# Side-chain recognition in a minibinder for an Erwinia LprI-like protein

The target was the lysozyme inhibitor LprI-like N-terminal domain-containing protein from Erwinia.

Target sequence: MKNTLLAICLLLPFGAMAQKAPAASTQIDTALQSCLNKETTTKDMSQCYATATQAWDKEMNTQYNALIAKLDSNQQKLMRNAQRDWLKYRDSMANASTTWLSQSQGTISSVTAASQQLVVVKSQALVLKSLKDAGCVDPDGCK

Starting binder sequence: GIEKSLKSIIKSMEKAKSEKEFKKILKRAQKLLKEVRREKKKNPTKKIKELDEIVQILIFSINQILSGNDENVPAIFRSTKRGVKRLFSQ

Modelled complex:
Amino acid sequence: MKNTLLAICLLLPFGAMAQKAPAASTQIDTALQSCLNKETTTKDMSQCYATATQAWDKEMNTQYNALIAKLDSNQQKLMRNAQRDWLKYRDSMANASTTWLSQSQGTISSVTAASQQLVVVKSQALVLKSLKDAGCVDPDGCK
Amino acid sequence: GIEKSLKSIIKSMEKAKSEKEFKKILKRAQKLLKEVRREKKKNPTKKIKELDEIVQILIFSINQILSGNDENVPAIFRSTKRGVKRLFSQ
């Protein structure tokens, strides 16, 4: 288990440097962990995941809009089509996975389904962010 | 019994470092859940219902680790250990 031992790379002396504020995506993940640390029932855990998914959905739309703003009209058309296909995928995957989990896991299935939906939405937010942040290798190829 | 098995599983989860180790712990947790559910069917006390939830959450946590989605497991595990301590401190 690689829990609390690993992550603290900030062993700087007092006053050496101000720590950088965490990114918005890190804040979402930290809020989820705080929620899960407090909750002891499967119902409340499911709500922790659902709240994080809502936050990641908002972040996904922020990244999508920022990406769209960088594109010309043809590129926007292609990206809008891709995002519409992803929305259909998201819904189909939720239905398929919920059906499987309700049979395979019984009463814990709501937590597992909620955690899976978070993975689906967060992954798309990060894909869109990665495309938005890809940058230029050839400066002449960027607008 | 149930308490000893549960505490043993928790200790094993704290020490485990490999996929193989977690798969073995998963089998132990699944066996414990069957035992808890037999007791719950016979005498559905508040305590046995809470044990059912705790063991399900442990199984969920192990499955999260095995699937590579382990970033939230420490938070869940801390709350689970507090629940176990509360349940058996009486």

All structures and outcomes described here came from model predictions rather than experiments.

## Trial 1: Position 20

The substitution was K to S at position 20, in binder helix 2, where the lysine had no stable contact with the target. Modeling suggested that the binder retained its affinity. The serine likewise stayed clear of the target, and the starting design remained the baseline.

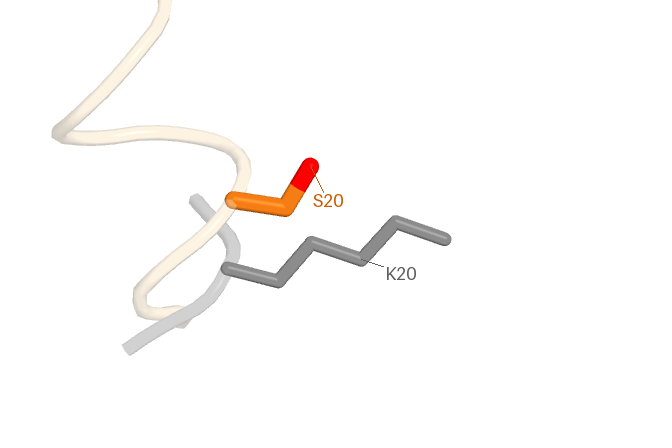
K to S at position 20, with the old side chain gray, the new one orange, and no target residue (otherwise blue) near enough to draw. These views use one predicted model apiece and draw its polar contacts as dashes; some don't hold up in repeat predictions, and the text doesn't count them.

## Trial 2: Positions 56 and 71

Q to H at position 56 was paired with E to D at position 71. Q56, in helix 3, had packed against target I108 and hydrogen-bonded to its backbone and to T107; the backbone of E71, in helix 4, had bonded to target Q33.

The predicted result was a weaker binder than the baseline. The pose shifted, H56 kept only the packing, and D71 merely grazed Q33. The lost hydrogen bonds probably mattered, though neither substitution could be blamed individually.

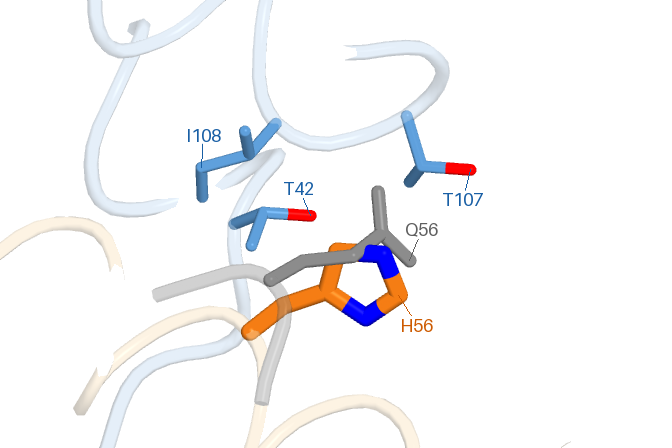
Q to H at position 56, with target T42, T107 and I108.

## Trial 3: Position 51

L to I at position 51 altered a helix 3 residue with no lasting target contact. The model expected binding to rise, and this design became the baseline.

I51 made no stable contact either. Elsewhere, binder E53 gained packing against target T41, while R82 lost a hydrogen bond to target N37. These contacts did not clearly explain the gain, which may have been indirect.

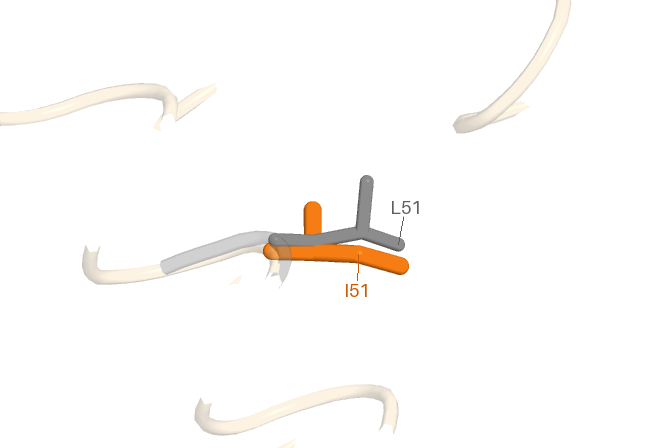
L to I at position 51, with no target residue close enough to draw.

## Trial 4: Positions 64 and 83

Q to E at position 64 accompanied G to K at position 83. Q64, in helix 3, had only brushed target Y49 and S115; G83, in helix 4, had no consistent contact. Predicted affinity increased, and both substitutions joined I51 in the baseline.

In a shifted pose, E64 hydrogen-bonded to target S115, K83 bonded to the backbone of T40, and R82 recovered its bond to N37. A carboxylate is a good acceptor for a serine hydroxyl, and lysine can reach a backbone carbonyl, so either substitution could have helped.

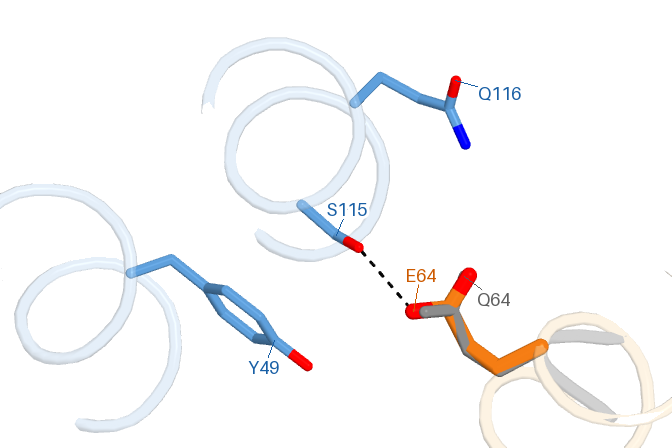
Q to E at position 64, with the old binder laid onto the new pose beside target Y49, S115 and Q116.

## Trial 5: Positions 16 and 60

The substitutions were A to I at position 16 and F to Q at position 60. A16, in a loop, had no stable contact, whereas F60, in helix 3, had nestled against target M45, Y49, I108, V111, T112 and S115. The predicted change in binding was sharply downward.

I16 packed against target P13. Q60 touched only I108 and T112, hydrogen-bonding to the latter; the pose moved and E64 lost its bond to S115. Placing an amide in a largely hydrophobic site was the likelier cause, although it was not tested alone.

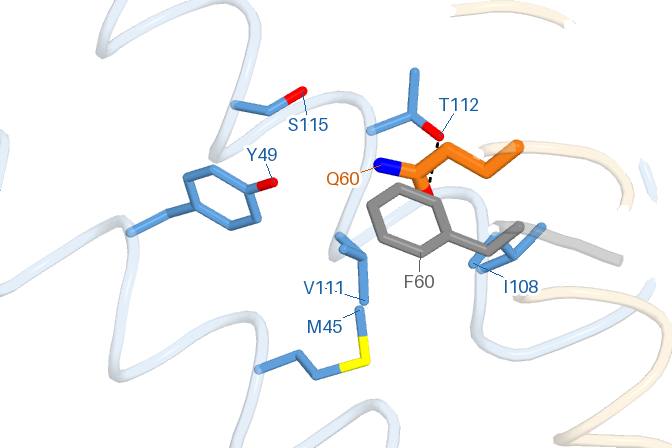
F to Q at position 60, with target M45, Y49, I108, V111, T112 and S115.

## Trial 6: Positions 78 and 82

R to L at position 78 was combined with R to H at position 82. Both helix 4 arginines had hydrogen-bonded to target N37, with R82 also engaging its backbone. Modeling suggested that the binder lost much of its affinity.

L78 scarcely reached N37, and H82 had no stable partner. As the pose shifted, binder E53 and S79 lost bonds to target T42 and L36, respectively, and A75 lost its packing against L36. Removing both long donors probably loosened the wider interface.

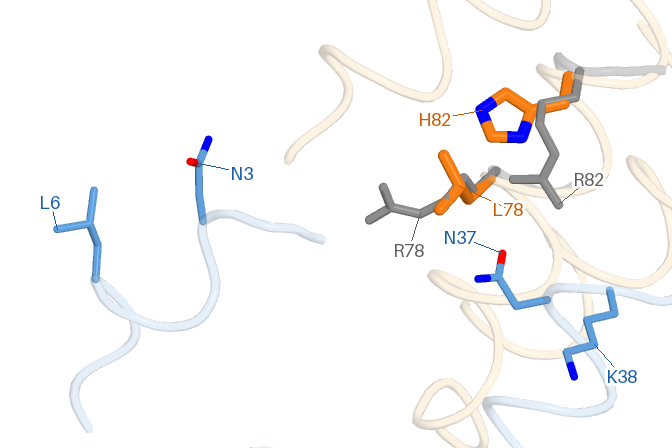
R to L at position 78 and R to H at position 82, with target N3, L6, N37 and K38.

## Trial 7: Position 82

R to Q at position 82 changed only the arginine that bonded to both the side chain and backbone of target N37. This binder was predicted to be weaker than the baseline.

Q82 made no lasting contact. In the altered pose, binder R86 gained a salt bridge with target E39, but S79 lost its bond to that residue's backbone. Glutamine, like histidine, apparently lacked the reach of arginine.

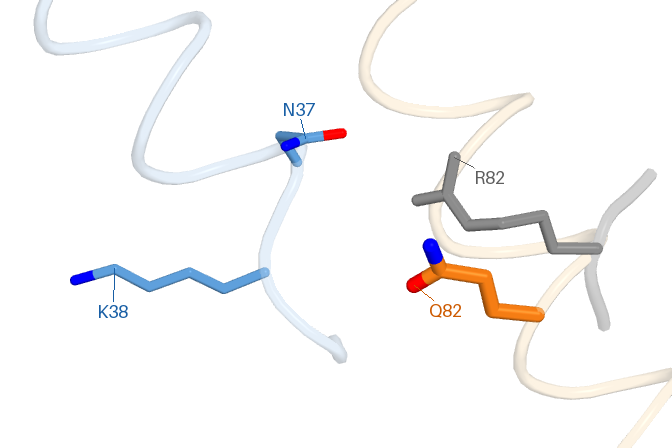
R to Q at position 82, with target N37 and K38.

## Trial 8: Position 60

F to H at position 60 exchanged the ring lying between target M45, Y49 and the I108–S115 stretch for a smaller, polar one. The model expected binding to fall steeply.

The pose shifted, and H60 packed only against I108 and V111 while hydrogen-bonding to T112. This single substitution suggested that neither aromaticity nor a new hydrogen bond could replace broad hydrophobic coverage.

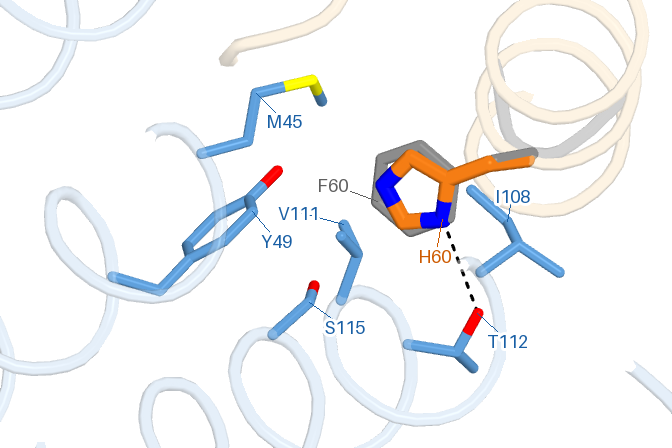
F to H at position 60, with target M45, Y49, I108, V111, T112 and S115.

## Trial 9: Positions 13 and 60

M to S at position 13 was paired with F to V at position 60. M13, in helix 1, had lightly touched target L5 and I8; F60 had spanned the hydrophobic site. Predicted affinity decreased greatly relative to the baseline.

The binder moved, S13 had no stable contact, and V60 reached only target I108. Valine was probably too small to fill the site, though the other substitution may have contributed.

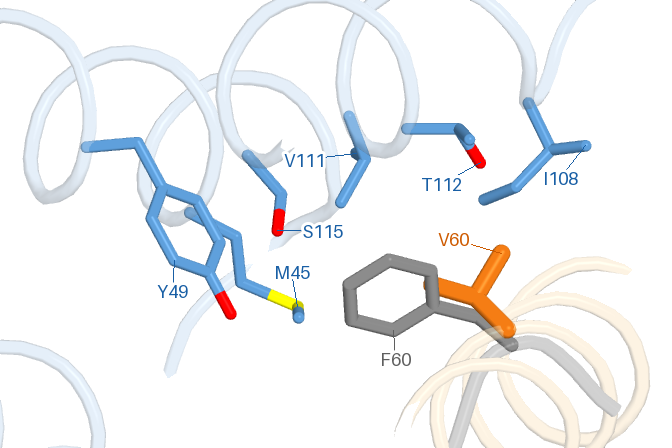
F to V at position 60, with target M45, Y49, I108, V111, T112 and S115.

## Trial 10: Positions 60 and 75

F to M at position 60 came with A to Q at position 75. F60 had covered the hydrophobic site, and A75, in helix 4, had rested against target Q33, L36 and N37. The predicted direction of binding was strongly downward.

Q75 kept alanine's partners, but M60 retained only target I108 and V111. Bonds from binder E64 to S115 and from R82 to N37 also disappeared. Like the other replacements for F60, methionine missed M45 and Y49, a plausible cause, although Q75 could have shared the blame.

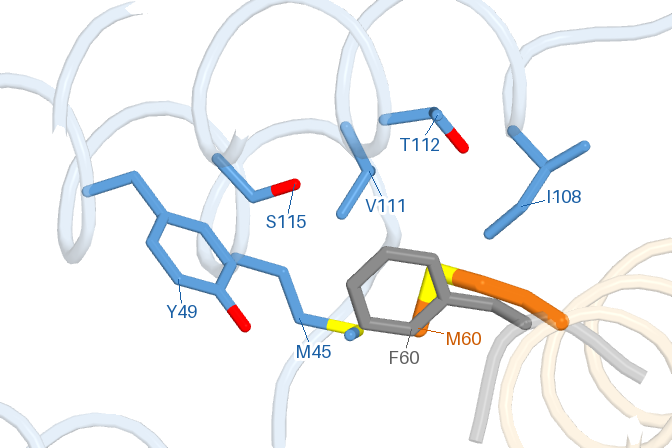
F to M at position 60, with target M45, Y49, I108, V111, T112 and S115.

## Trial 11: Position 79

S to K at position 79 replaced a helix 4 serine that packed against target N37 and hydrogen-bonded to the backbones of L36 and E39. Modeling suggested a large loss of affinity.

K79 lay against N37, E39 and T40 without those bonds. The pose shifted, costing binder E53 a bond to T42 and A75 its packing against L36. A short hydroxyl side chain evidently suited this close approach better than a long lysine.

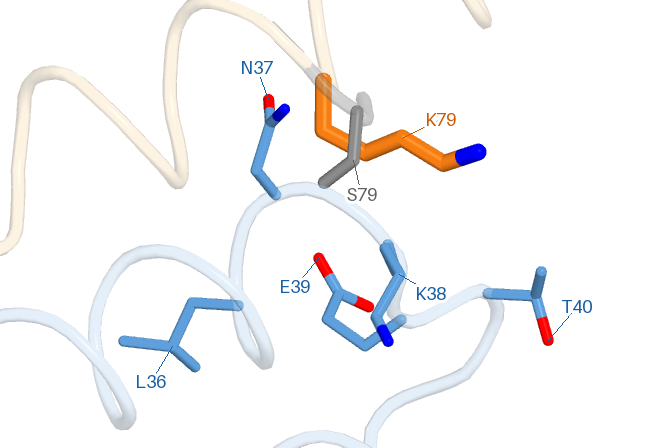
S to K at position 79, with target L36, N37, K38, E39 and T40.

## Trial 12: Positions 64 and 72

E to Q at position 64 was combined with N to D at position 72. E64 had bonded to target S115, and N72, in helix 4, had packed against target L32 and L36. The pair gave a far weaker predicted binder than the baseline.

Q64 only skimmed Y49, S115 and Q116. D72 packed against L36 and Y49 and bonded to Y49, but left L32. Both the missing S115 bond and a new charge beside leucine could have been costly.

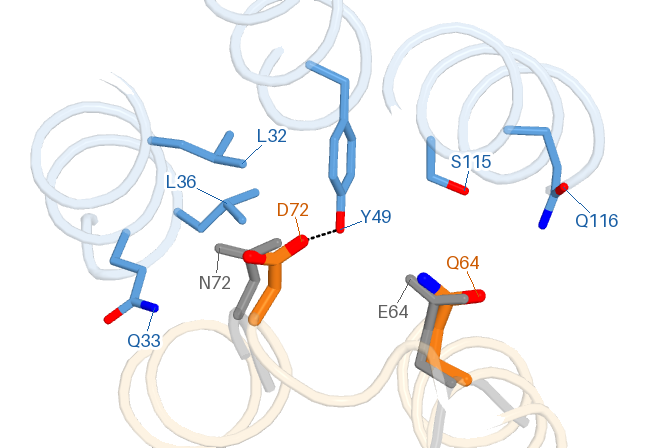
E to Q at position 64 and N to D at position 72, with target L32, Q33, L36, Y49, S115 and Q116.

## Trial 13: Position 72

N to G at position 72 removed the side chain resting on target L32 and L36. The model expected binding to drop markedly.

G72 hardly touched L36, the pose changed, and binder R82 lost a bond to target N37. Glycine and aspartate both gave up L32, suggesting that this packing mattered; glycine may also have destabilized the helix.

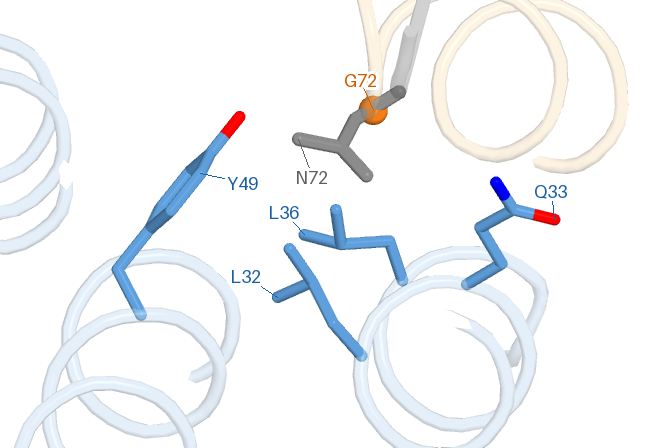
N to G at position 72, with target L32, Q33, L36 and Y49.

## Trial 14: Position 64

E to Y at position 64 replaced the carboxylate bonded to target S115. Predicted affinity decreased substantially.

Y64 hydrogen-bonded to both S115 and Q116, but the pose shifted and binder F60 lost contact with target M45, Y49 and S115. The bulky ring probably made its bonds at the expense of more valuable packing nearby.

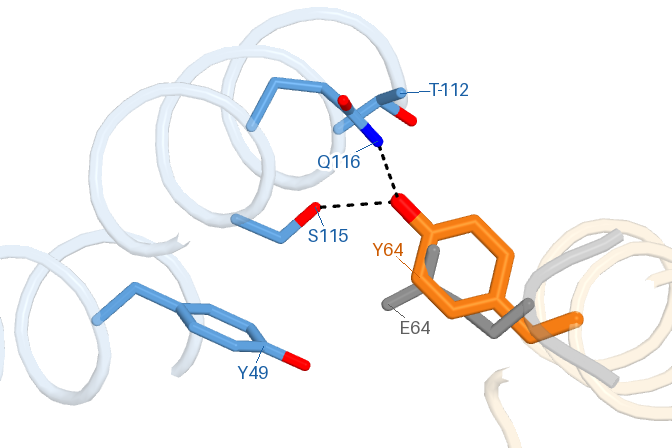
E to Y at position 64, with target Y49, T112, S115 and Q116.

## Trial 15: Positions 53 and 69

E to V at position 53 accompanied N to R at position 69. E53, in helix 3, had packed against target T41 and T42 and bonded to the side chain and backbone of T42; N69, in a loop, had bonded to target S115. Predicted binding went steeply downward.

In the shifted pose, V53 just grazed T42, and R69 only brushed Q116 and V119. Each substitution removed a polar anchor, so either or both could have been responsible.

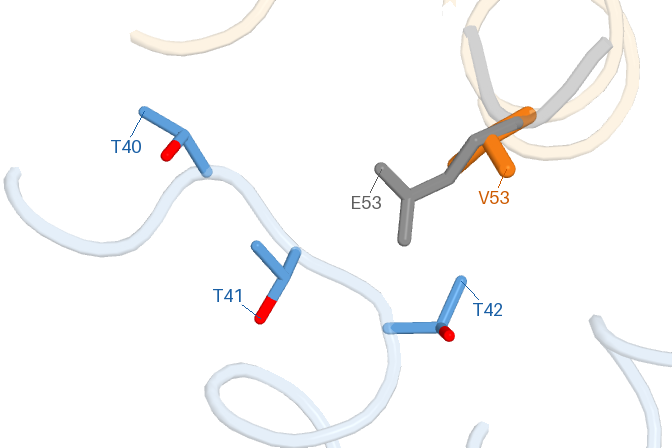
E to V at position 53, with target T40, T41 and T42.

## Trial 16: Position 53

E to T at position 53 changed only the glutamate that lay against target T41 and bonded to T42. Modeling suggested that the binder lost affinity.

The pose moved, and T53 made only slight contact with T42. Despite its hydroxyl, threonine, like valine, appeared too short to reproduce glutamate's bonds.

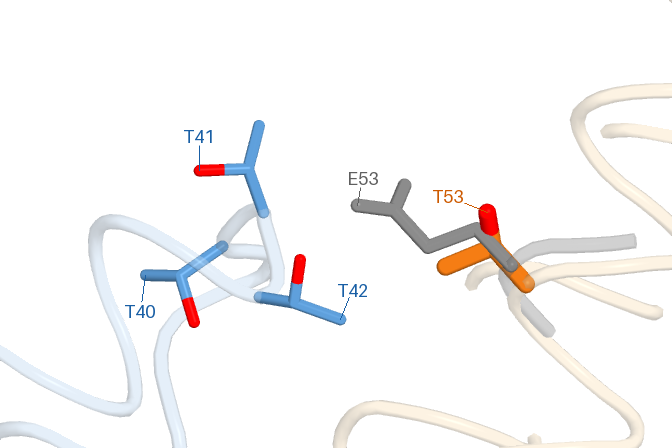
E to T at position 53, with target T40, T41 and T42.

## Trial 17: Position 71

E to R at position 71 reversed the charge of a residue that had bonded to target Q33 through its backbone. The binder was predicted to be comparable to the baseline, which was kept.

With the pose shifted, R71 formed a salt bridge with target D29 but approached the like-charged K122, and the Q33 bond was absent. These effects may have canceled.

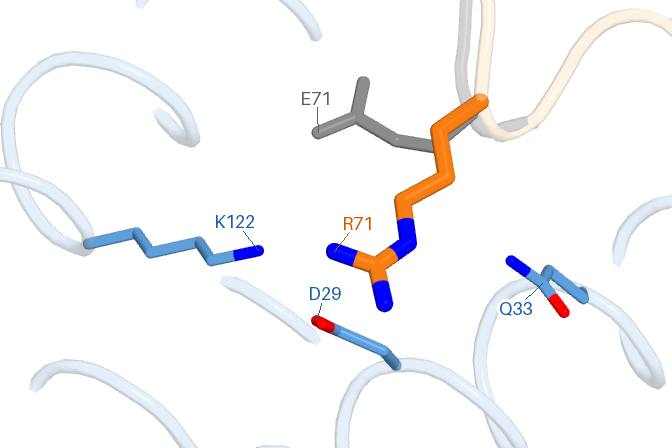
E to R at position 71, with target D29, Q33 and K122.

## What the target wants from a binder

The best design came from trial 4 and carried L to I at position 51, Q to E at position 64 and G to K at position 83. It was predicted to bind far better than the starting design, with a confidently modeled interface.

Final binder sequence: GIEKSLKSIIKSMEKAKSEKEFKKILKRAQKLLKEVRREKKKNPTKKIKEIDEIVQILIFSINEILSGNDENVPAIFRSTKRKVKRLFSQ

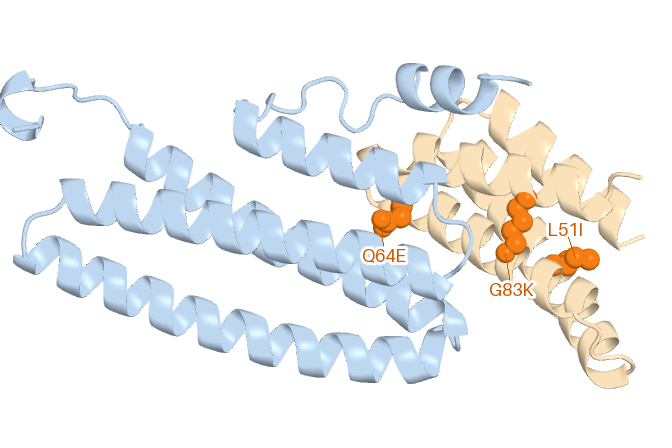
The final complex, with the target pale blue, the binder pale orange, and side chains differing from the start as orange spheres.

In binder helix 3, the predictions favored a large, flat hydrophobe at position 60, with phenylalanine spanning target M45, Y49 and the I108–S115 stretch. They also favored glutamate at position 53 to reach T42, and isoleucine at position 51 for reasons the contacts left unclear. Designs retaining Q56 for target T107 and I108, and E64 and N69 for S115, fared better, although paired substitutions blurred their individual contributions.

In helix 4, the predictions favored a neutral N72 against target L32 and L36, a small hydrogen-bonding S79 beside the L36–E39 backbone, and a long donor, R82, at N37. R78 at N37 and K83 at T40 had support only in combination. Binder I57 and I76 also packed against target M45 but were never varied.

The predictions argued against smaller or polar residues at position 60, shorter side chains at 53, 72 or 82, and added bulk at 64 or 79. New hydrogen bonds did not appear to compensate when they came at the cost of the hydrophobic packing made by F60.